# A minibinder for a bacterial SRPBCC protein

A tryptophan stands on a helix of our target, a bacterial SRPBCC family protein. Just beyond it come an arginine and a lysine, and alongside runs a strand whose backbone is available for pairing. Our binder has 65 residues. All the structures are computed, and every effect we discuss comes from a model's assessment of the interface, with nothing measured.

Target sequence: MPSYEVFIDIQAPPDLIWPVLSDVVAWPDWLPTVTSVQPLQGRSLKLGSRYTVKQPKLRPATWVVTELVPLQRFTWQAQSPGLLMVAEHSVEVNSATSSRARLRFSFTGLLGVPFSWLYRSITKSYLAQEATSLQRKVEDKA

Starting binder: MLYPLPTEEELRNRKFRKVYFVFTVEVGDKSFELPEPLYVEDNKVYGFGEESEAEELAAIKEILQ

The two are predicted to dock like this:
């Protein structure tokens, strides 16, 4: 199972990071890698919530929230024939003023290995931009 | 698009945001982890290296054996 993970330190406590990270419908406002996020049930992130996400150079995909621990992490998954994509998002405390954000993207299923190779460059690029954009969004507000 | 890794001089003279990146391949109870830095300036991502691509491909080929 191939996976791509980035982590970055953000000079803020989780209370300032989590509201930005977890409001997925607002991501297009500050992420260059996300064109739109359309909720299929409601705006608030909930276990089982579904969102149609459009990104440049990628086919739109519907993501389903499969894990949610407020202030700490959420995971969502997108299923297509032969391929399950898993995106994990977490915030861990470093100190009273610093946290570490982790973004992990996995390709699983029969087509996981070929898709991970085909999309390796765009996956690295988007993860790095998402991590640094989150850092900028949070730190510029502070 | 991934741009080539910055030189040490470029890293000293330009304002890059550094991101820690790990590529992982797991098969059964075996795993390969390939850590490397990525750098971001103006929404451009720098991290392309022929050696790191070769290492990632080799890890994938190992898994398929």
């Amino acid at each position: 199972m191939p996976s791509y993970e980035v982590f970055i330190d953000i000079q803020a406590p989780p209370d300032l990071i989590w509201p930005v990270l977890s409001d997925v419908v607002a991501w297009p406002d500050w992420l260059p890698t996300v064109t739109s996020v359309q909720p299929l049930q409601g705006r608030s992130l909930k276990l089982g919530s579904r969102y149609t996400v459009k990104q440049p150079k990628l086919r739109p995909a519907t993501w389903v929230v499969t894990e949610l621990v407020p202030l700490q992490r959420f995971t969502w998954q997108a299923q297509s024939p032969g391929l399950l994509m898993v995106a994990e998002h977490s915030v861990e405390v470093n100190s009273a003023t610093s946290s570490r954000a982790r973004l992990r993207f996995s390709f699983t299923g029969l087509l996981g290995v070929p898709f991970s190779w085909l999309y390796r460059s765009i996956t690295k690029s988007y993860l790095a931009q998402e991590a640094t954009s989150l850092q900028r969004k949070v730190e510029d507000k502070a | 698009m991934l741009y080539p890794l910055p030189t040490e001089e470029e890293l000293r003279n330009r304002k890059f945001r550094k991101v820690y990146f790990v590529f992982t391949v797991e098969v059964g109870d075996k795993s390969f982890e390939l850590p490397e830095p990525l750098y971001v300036e103006d929404n451009k991502v720098y991290g392309f290296g022929e050696e790191s691509e070769a290492e990632e491909l080799a890890a994938i080929k190992e898994i398929l054996q």

At the outset, the binder's first strand pairs with target residues 1 to 7. Its second and third strands cover the target's helix from Lys124 to Thr132, and its second helix meets the target's Trp117 and Arg120. Each trial makes substitutions in the binder and is compared with the working design, the best so far.

## The paired strand and its surroundings

Trial 1 changes methionine 1 to glutamine and glutamate 26 to asparagine, and predicted binding is unchanged. Either residue at position 1 only grazes the target's Ser125. Asn26, on the first strand, gives up a salt bridge to the target's Arg104 and a backbone hydrogen bond to its Met1, so these peripheral links seem dispensable.

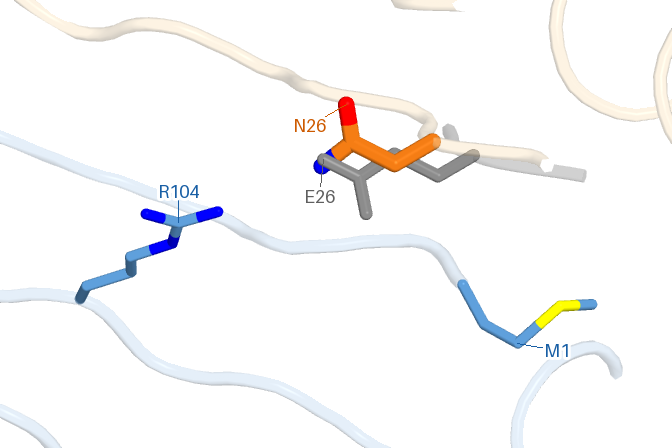
Glutamate 26 to asparagine near the target's Met1 and Arg104, with the old side chain gray, the new one orange and target residues blue. Only one of the repeated predictions is pictured each time, with dashes for its possible hydrogen bonds; the text counts only contacts that most of the models share.

Trial 2 takes arginine 17 to methionine and leucine 57 to alanine, with no real change in predicted binding. On the first strand, Met17 keeps contact with the target's Thr132 and trades a hydrogen bond to Gln135 for packing. It also removes a positive charge beside the target's Arg136, which may offset that loss. On the second helix, even alanine reaches the target's Trp117.

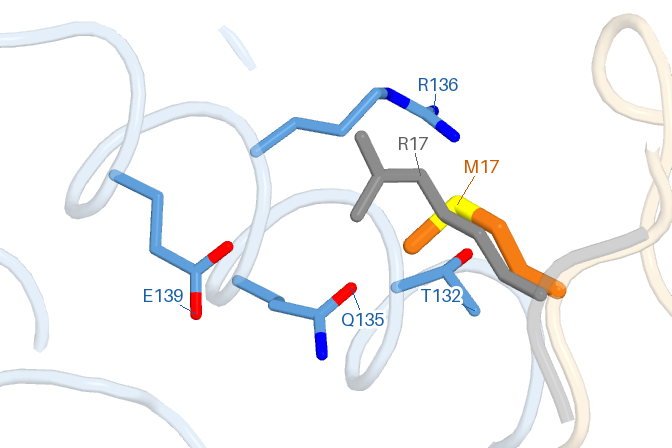
Arginine 17 to methionine, with the target's Thr132, Gln135, Arg136 and Glu139.

In trial 3, threonine 24 to histidine and asparagine 43 to tryptophan leave predicted binding where it was. His24 keeps the backbone bond to the target's Ser3, adding a hydrogen bond to Glu5 and contact with Arg104. In a loop, Trp43 still touches the target's Pro32 and leans against Arg136 where asparagine made a hydrogen bond. Extra contacts need not bring an advantage.

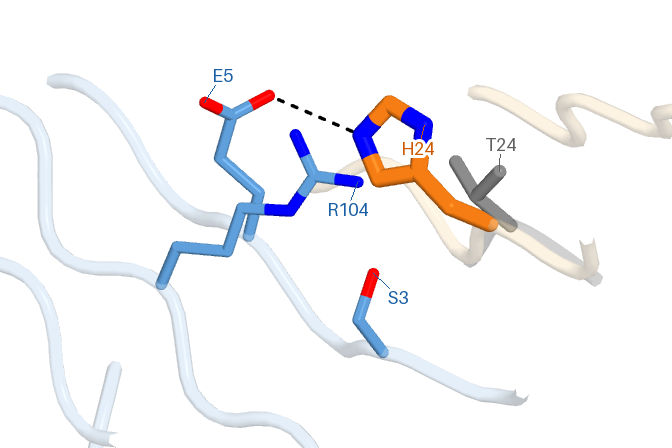
Threonine 24 to histidine beside the target's Ser3, Glu5 and Arg104.

Trial 4, valine 25 to isoleucine with leucine 38 to phenylalanine, is predicted to bind about as well. The longer Ile25 reaches the target's Pro2, while Phe38, on the second strand, keeps the target's Lys124 but loses Ala128. The binder's Glu36 loses its salt bridge to that lysine, and its Arg17 finds one with the target's Asp140. Gains and losses may cancel.

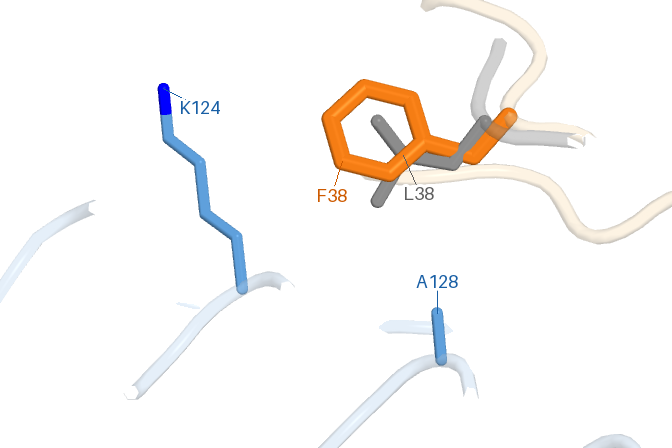
Leucine 38 to phenylalanine, with the target's Lys124 and Ala128.

## The sheet and helix over the target's helix

Trial 5 changes valine 45 to methionine and isoleucine 63 to leucine, and predicted binding is reduced. Val45, on the third strand, nestles against the target's Ser125, Ala128 and Gln129. Methionine loses Gln129, and the binder's Leu38 slips off Ala128. Position 63 hardly touched the target to begin with, so I suspect that the long, flexible methionine fits less well than compact valine.

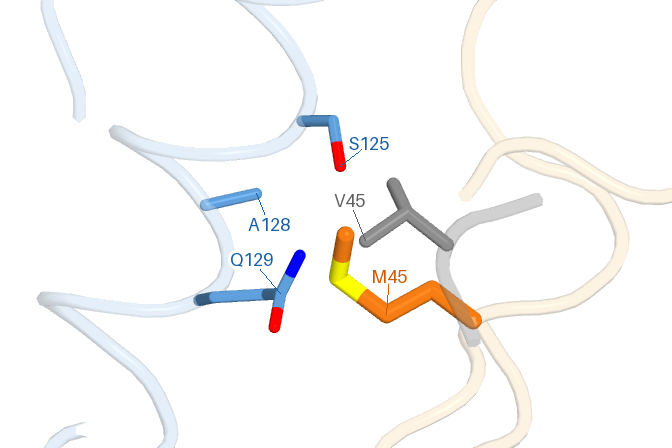
Valine 45 to methionine against the target's Ser125, Ala128 and Gln129.

With valine 25 to alanine and leucine 57 to alanine, trial 6 makes no appreciable difference to predicted binding. Position 25 still only brushes the target's Met1 and Pro2, and Ala57 again meets its Trp117. This design apparently needs little bulk at either place.

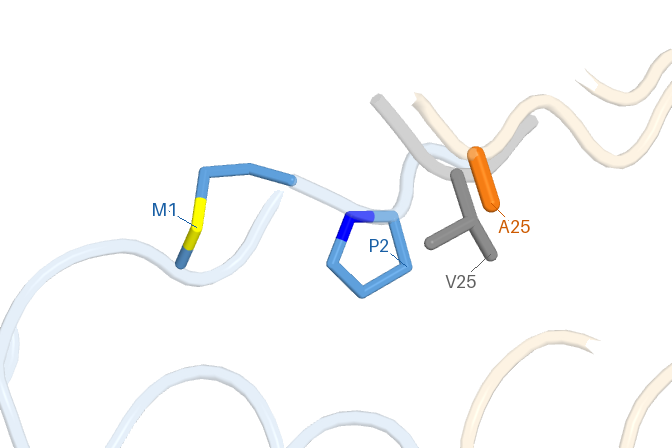
Valine 25 to alanine near the target's Met1 and Pro2.

Trial 7, valine 19 to isoleucine with tyrosine 20 to tryptophan, is predicted to bind worse. On the first strand, Ile19 shifts from the target's Val6 to Ile8 and Ala128, while the binder's Leu38 and Val40 both lose Ala128. Trp20 keeps the backbone bond to the target's Phe7 but loses the packing against it. Either larger residue could be unsettling the fit.

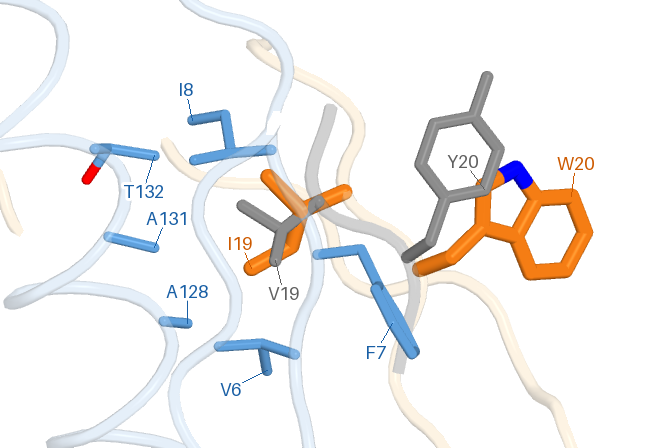
Valine 19 to isoleucine and tyrosine 20 to tryptophan, with the target's Val6, Phe7, Ile8 and Ala128.

In trial 8, phenylalanine 23 to leucine and glutamate 53 to threonine hold predicted binding steady. Leu23, on the first strand, retains the target's Tyr4 but lets go of Pro2. On the second helix, Thr53 replaces the salt bridge to the target's Arg120 with a hydrogen bond, so a neutral polar partner seems acceptable here.

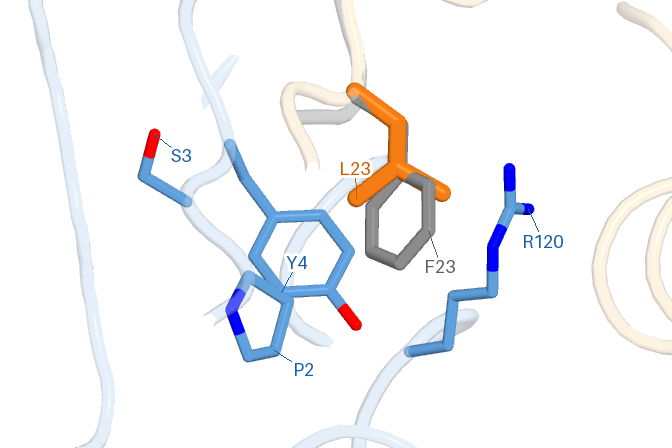
Phenylalanine 23 to leucine, with the target's Pro2, Ser3, Tyr4 and Arg120.

Trial 9 brings valine 45 to lysine and leucine 57 to proline, and predicted binding is greatly reduced. The binder can no longer be placed reliably, so we have no new contacts to read. Lysine would put a charge in valine's snug position, and proline tends to break helices. Either could be responsible.

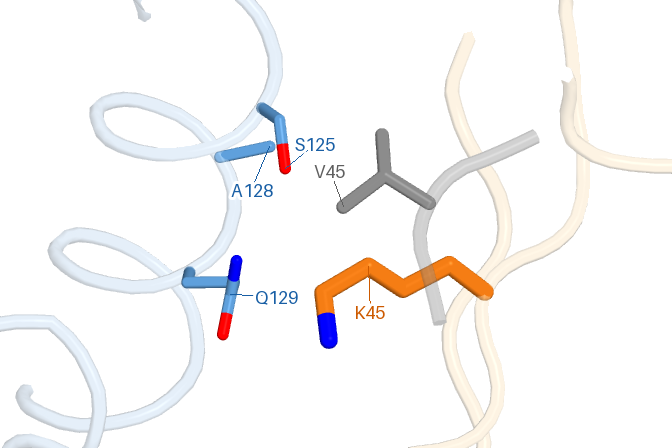
Valine 45 to lysine, with the target's Ser125, Ala128 and Gln129.

Trial 10 pairs asparagine 43 to threonine with leucine 57 to isoleucine, and predicted binding stays level. Thr43 remains against the target's Pro32, exchanging the hydrogen bond to Arg136 for a backbone-mediated one to Gln129. Ile57 preserves a hydrophobic contact with the target's Trp117.

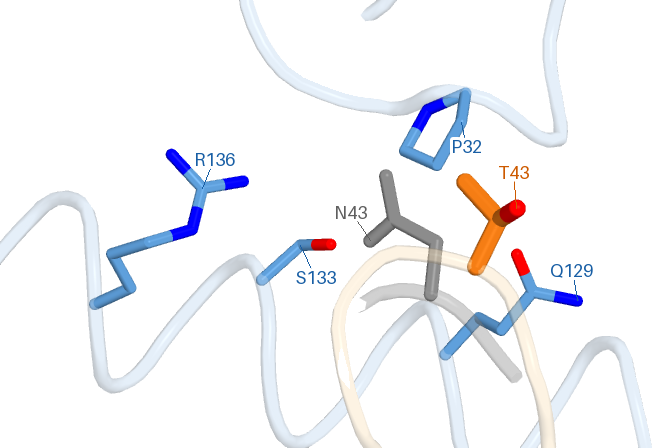
Asparagine 43 to threonine among the target's Pro32, Gln129, Ser133 and Arg136.

## Around the target's Trp117, Arg120 and Lys124

Trial 11, phenylalanine 21 to valine with glutamate 56 to isoleucine, is predicted to bind better. Val21, whose branched shape suits a strand, keeps the target's Tyr4 and Val6 but no longer reaches Lys124. On the second helix, Ile56 abandons salt bridges to the target's Arg120 and Lys124 and settles against Trp117. The binder's Val19 and Val25 gain the target's Ile8 and Pro2, respectively, although its Tyr20 loses hold of Phe7.

Covering the tryptophan may be worth more than exposed salt bridges, but we cannot divide the credit. Both substitutions enter the working design, where the earlier ones have not.

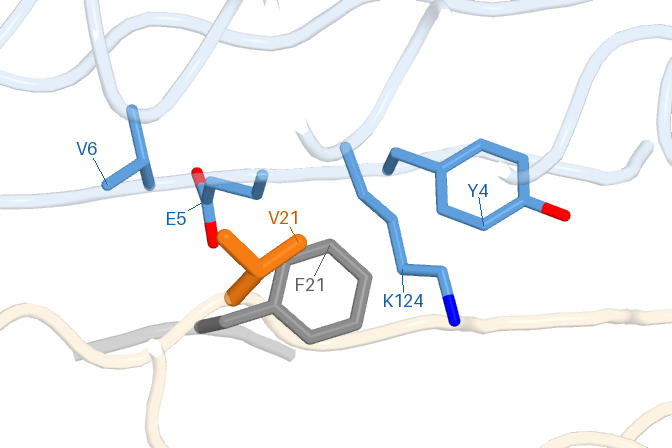
Phenylalanine 21 to valine, with the target's Tyr4, Glu5, Val6 and Lys124.

Trial 12 changes asparagine 43 to glycine and glutamate 53 to leucine, and predicted binding falls sharply. Gly43 loses the target's Pro32. Leu53 touches the target's Trp117 and Arg120 but cannot form the salt bridge, and the binder's Ile56 and Ile60 come off the tryptophan. Perhaps a polar link to the arginine helps position this helix.

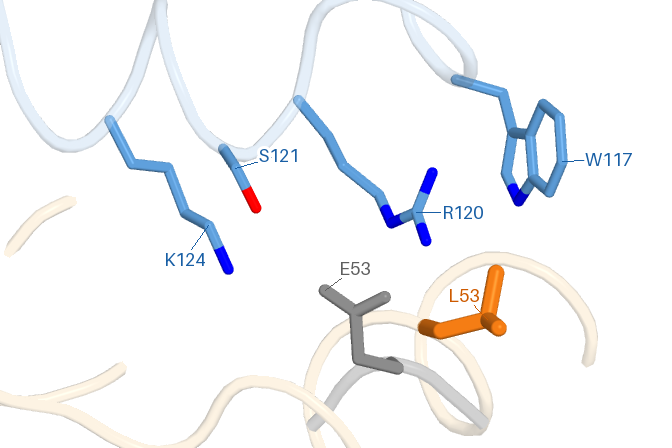
Glutamate 53 to leucine, with the target's Trp117, Arg120, Ser121 and Lys124.

Trial 13, glutamate 36 to lysine with asparagine 43 to glutamine, is predicted to bind much worse. Gln43 still meets the target's Pro32, but Lys36, on the second strand, loses both the packing and the salt bridge with the target's Lys124. That bridge vanished without a net cost in trial 4, so repulsion between the lysines may be the greater problem.

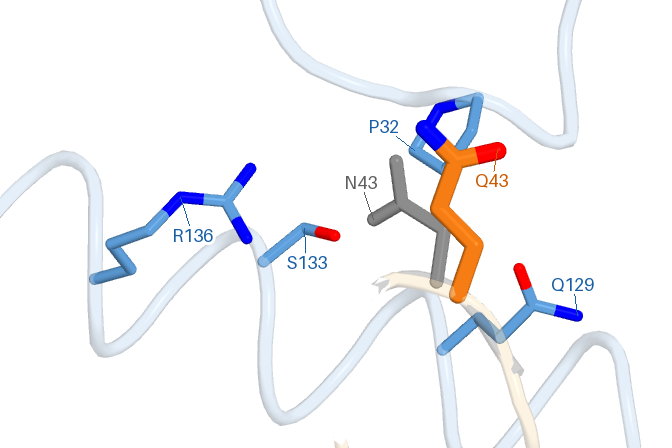
Asparagine 43 to glutamine near the target's Pro32, Gln129, Ser133 and Arg136.

In trial 14, leucine 57 to tyrosine and leucine 64 to methionine leave predicted binding essentially unchanged. Tyr57 lies against the target's Trp117, and Met64, farther along the helix, firms up a faint contact with the target's Val113. Position 57 seems to accept a wide range of sizes.

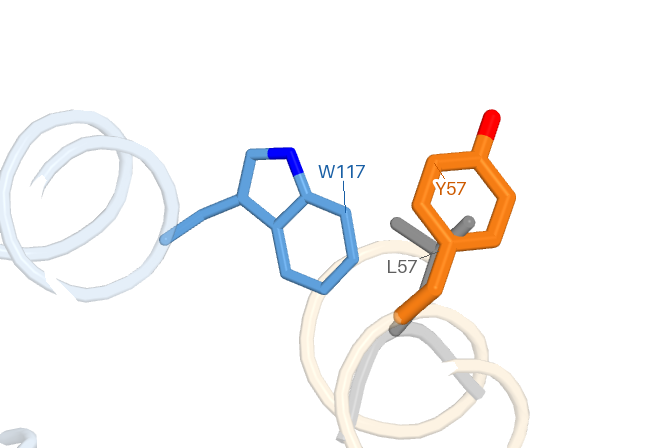
Leucine 57 to tyrosine beside the target's Trp117.

Trial 15 takes phenylalanine 23 to valine and glutamate 53 to alanine, with a large drop in predicted binding. Val23 keeps the target's Tyr4 but loses Pro2, and the binder's Val21 loses Tyr4. Ala53, like leucine, touches the target's Trp117 and Arg120 without a salt bridge, and the binder's Ile56 again leaves the tryptophan. This supports a polar residue at 53, though valine may also be too small at 23.

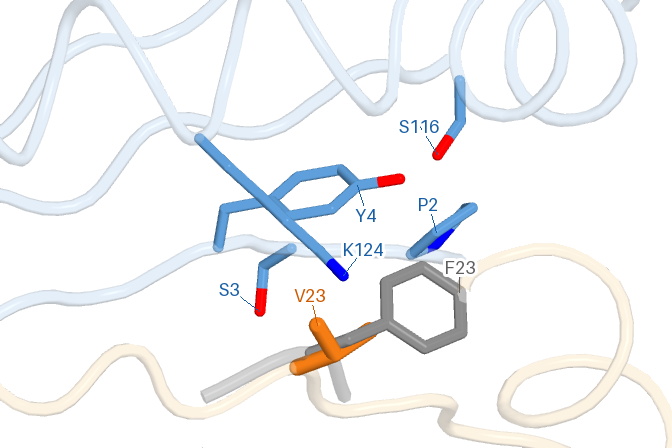
Phenylalanine 23 to valine, with the target's Pro2, Ser3, Tyr4, Ser116 and Lys124.

After glutamate 26 to tyrosine and leucine 57 to lysine in trial 16, predicted binding is much reduced. Tyr26 preserves the backbone bond to the target's Met1, whereas Lys57 scarcely reaches its Trp117. Since alanine, isoleucine and tyrosine were tolerated at 57, the charge is a plausible cause.

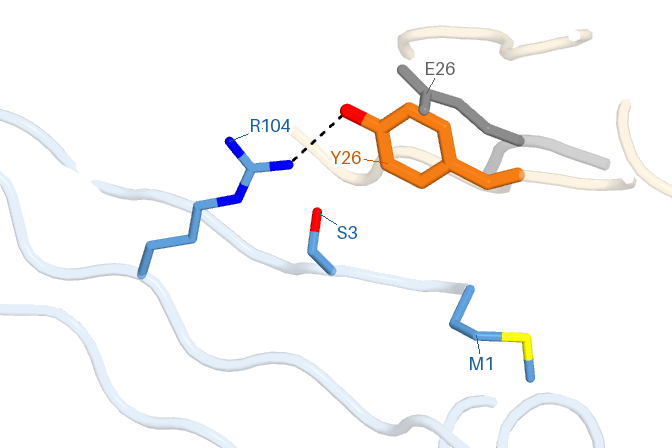
Glutamate 26 to tyrosine near the target's Met1, Ser3 and Arg104.

## The strand pairing and the helix contacts

Trial 17, valine 22 to leucine with valine 45 to glutamate, is predicted to bind far worse. Leu22 loses the backbone bond to the target's Glu5, in the middle of the paired strand. Glu45 retains the target's Gln129 but loses Ser125 and Ala128, suggesting that this close-fitting spot suits a long, charged side chain poorly.

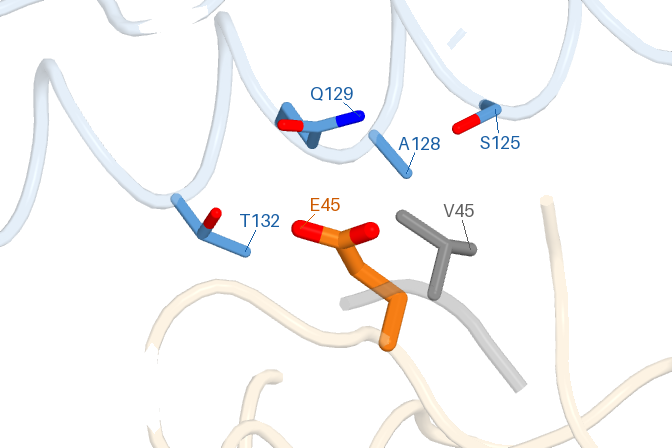
Valine 45 to glutamate, with the target's Ser125, Ala128, Gln129 and Thr132.

Trial 18 changes valine 22 to methionine and glutamate 26 to aspartate, and predicted binding is about the same. The backbone bonds to the target's Glu5 and Met1 both survive. Valine is therefore not essential at 22, which casts more suspicion on Glu45 in the previous trial without clearing Leu22.

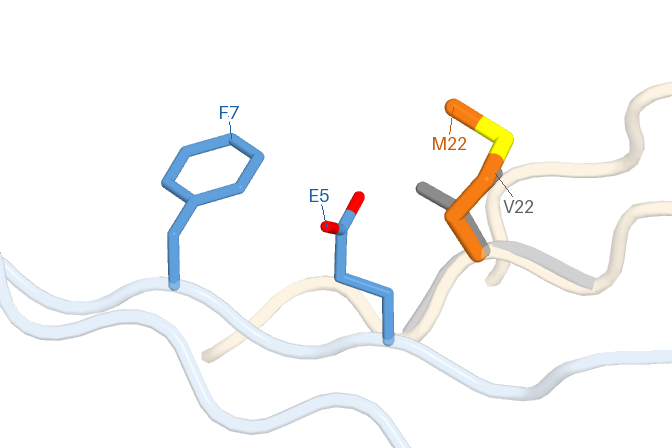
Valine 22 to methionine beside the target's Glu5 and Phe7.

In trial 19, phenylalanine 48 to arginine and glutamate 53 to aspartate improve predicted binding. Loop position 48 has no stable contact with the target before or after, so contacts cannot explain any contribution it makes. Asp53 keeps the packing and salt bridge with the target's Arg120, and the binder's Ser52 gains a hydrogen bond to the target's Lys124. The shorter acid may seat the helix more closely, although its effect is not isolated. Both substitutions are kept.

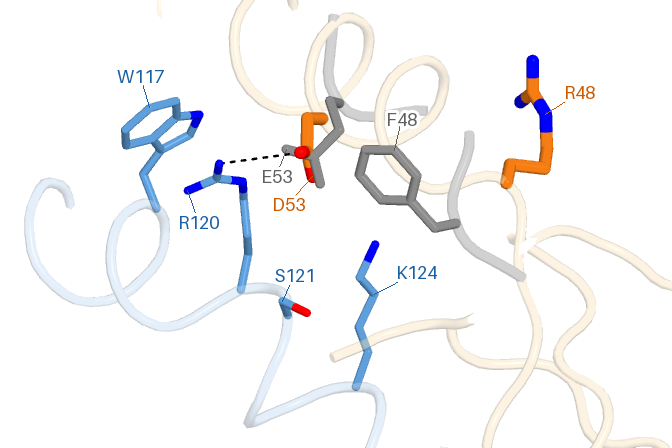
Glutamate 53 to aspartate and phenylalanine 48 to arginine, with the target's Trp117, Arg120, Ser121 and Lys124.

## What this target asks of a binder

The best design carries Val21, Arg48, Asp53 and Ile56. It is predicted to bind far better than the starting binder, and its interface is modelled with confidence.

Final binder: MLYPLPTEEELRNRKFRKVYVVFTVEVGDKSFELPEPLYVEDNKVYGRGEESDAEILAAIKEILQ

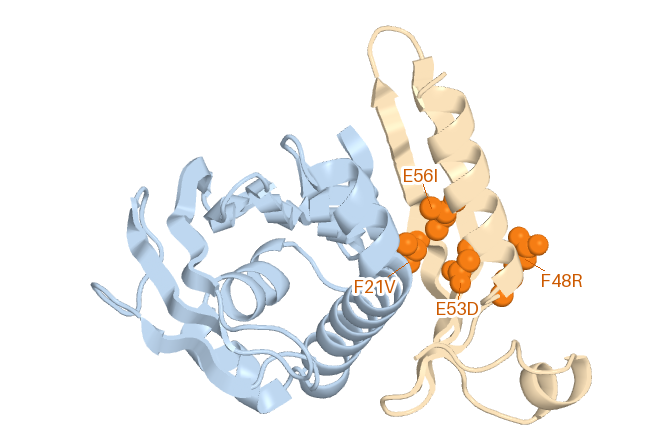
The final complex, with the target pale blue, the binder pale orange and side chains that differ from the start as orange spheres.

Because substitutions came in pairs, advice on single positions is an inference. The predictions favor a binder strand that pairs with the target's backbone through positions 22, 24 and 26, with compact valines at 19 and 21 and a sizable hydrophobic residue at 23. Over the target's Ala128, they favor keeping Leu38, Val40 and especially Val45, where every longer replacement accompanied reduced predicted binding.

On the second helix, they favor uncharged, largely hydrophobic side chains at 56, 57 and 60 around the target's Trp117. Position 53 appears to need a polar partner for the target's Arg120, with aspartate in the best design, and an acid at 36 suits the target's Lys124. The things to avoid are a nonpolar residue at 53, a positive charge at 36, a charge at 45, lysine or proline at 57, and added bulk at 19 and 20 together.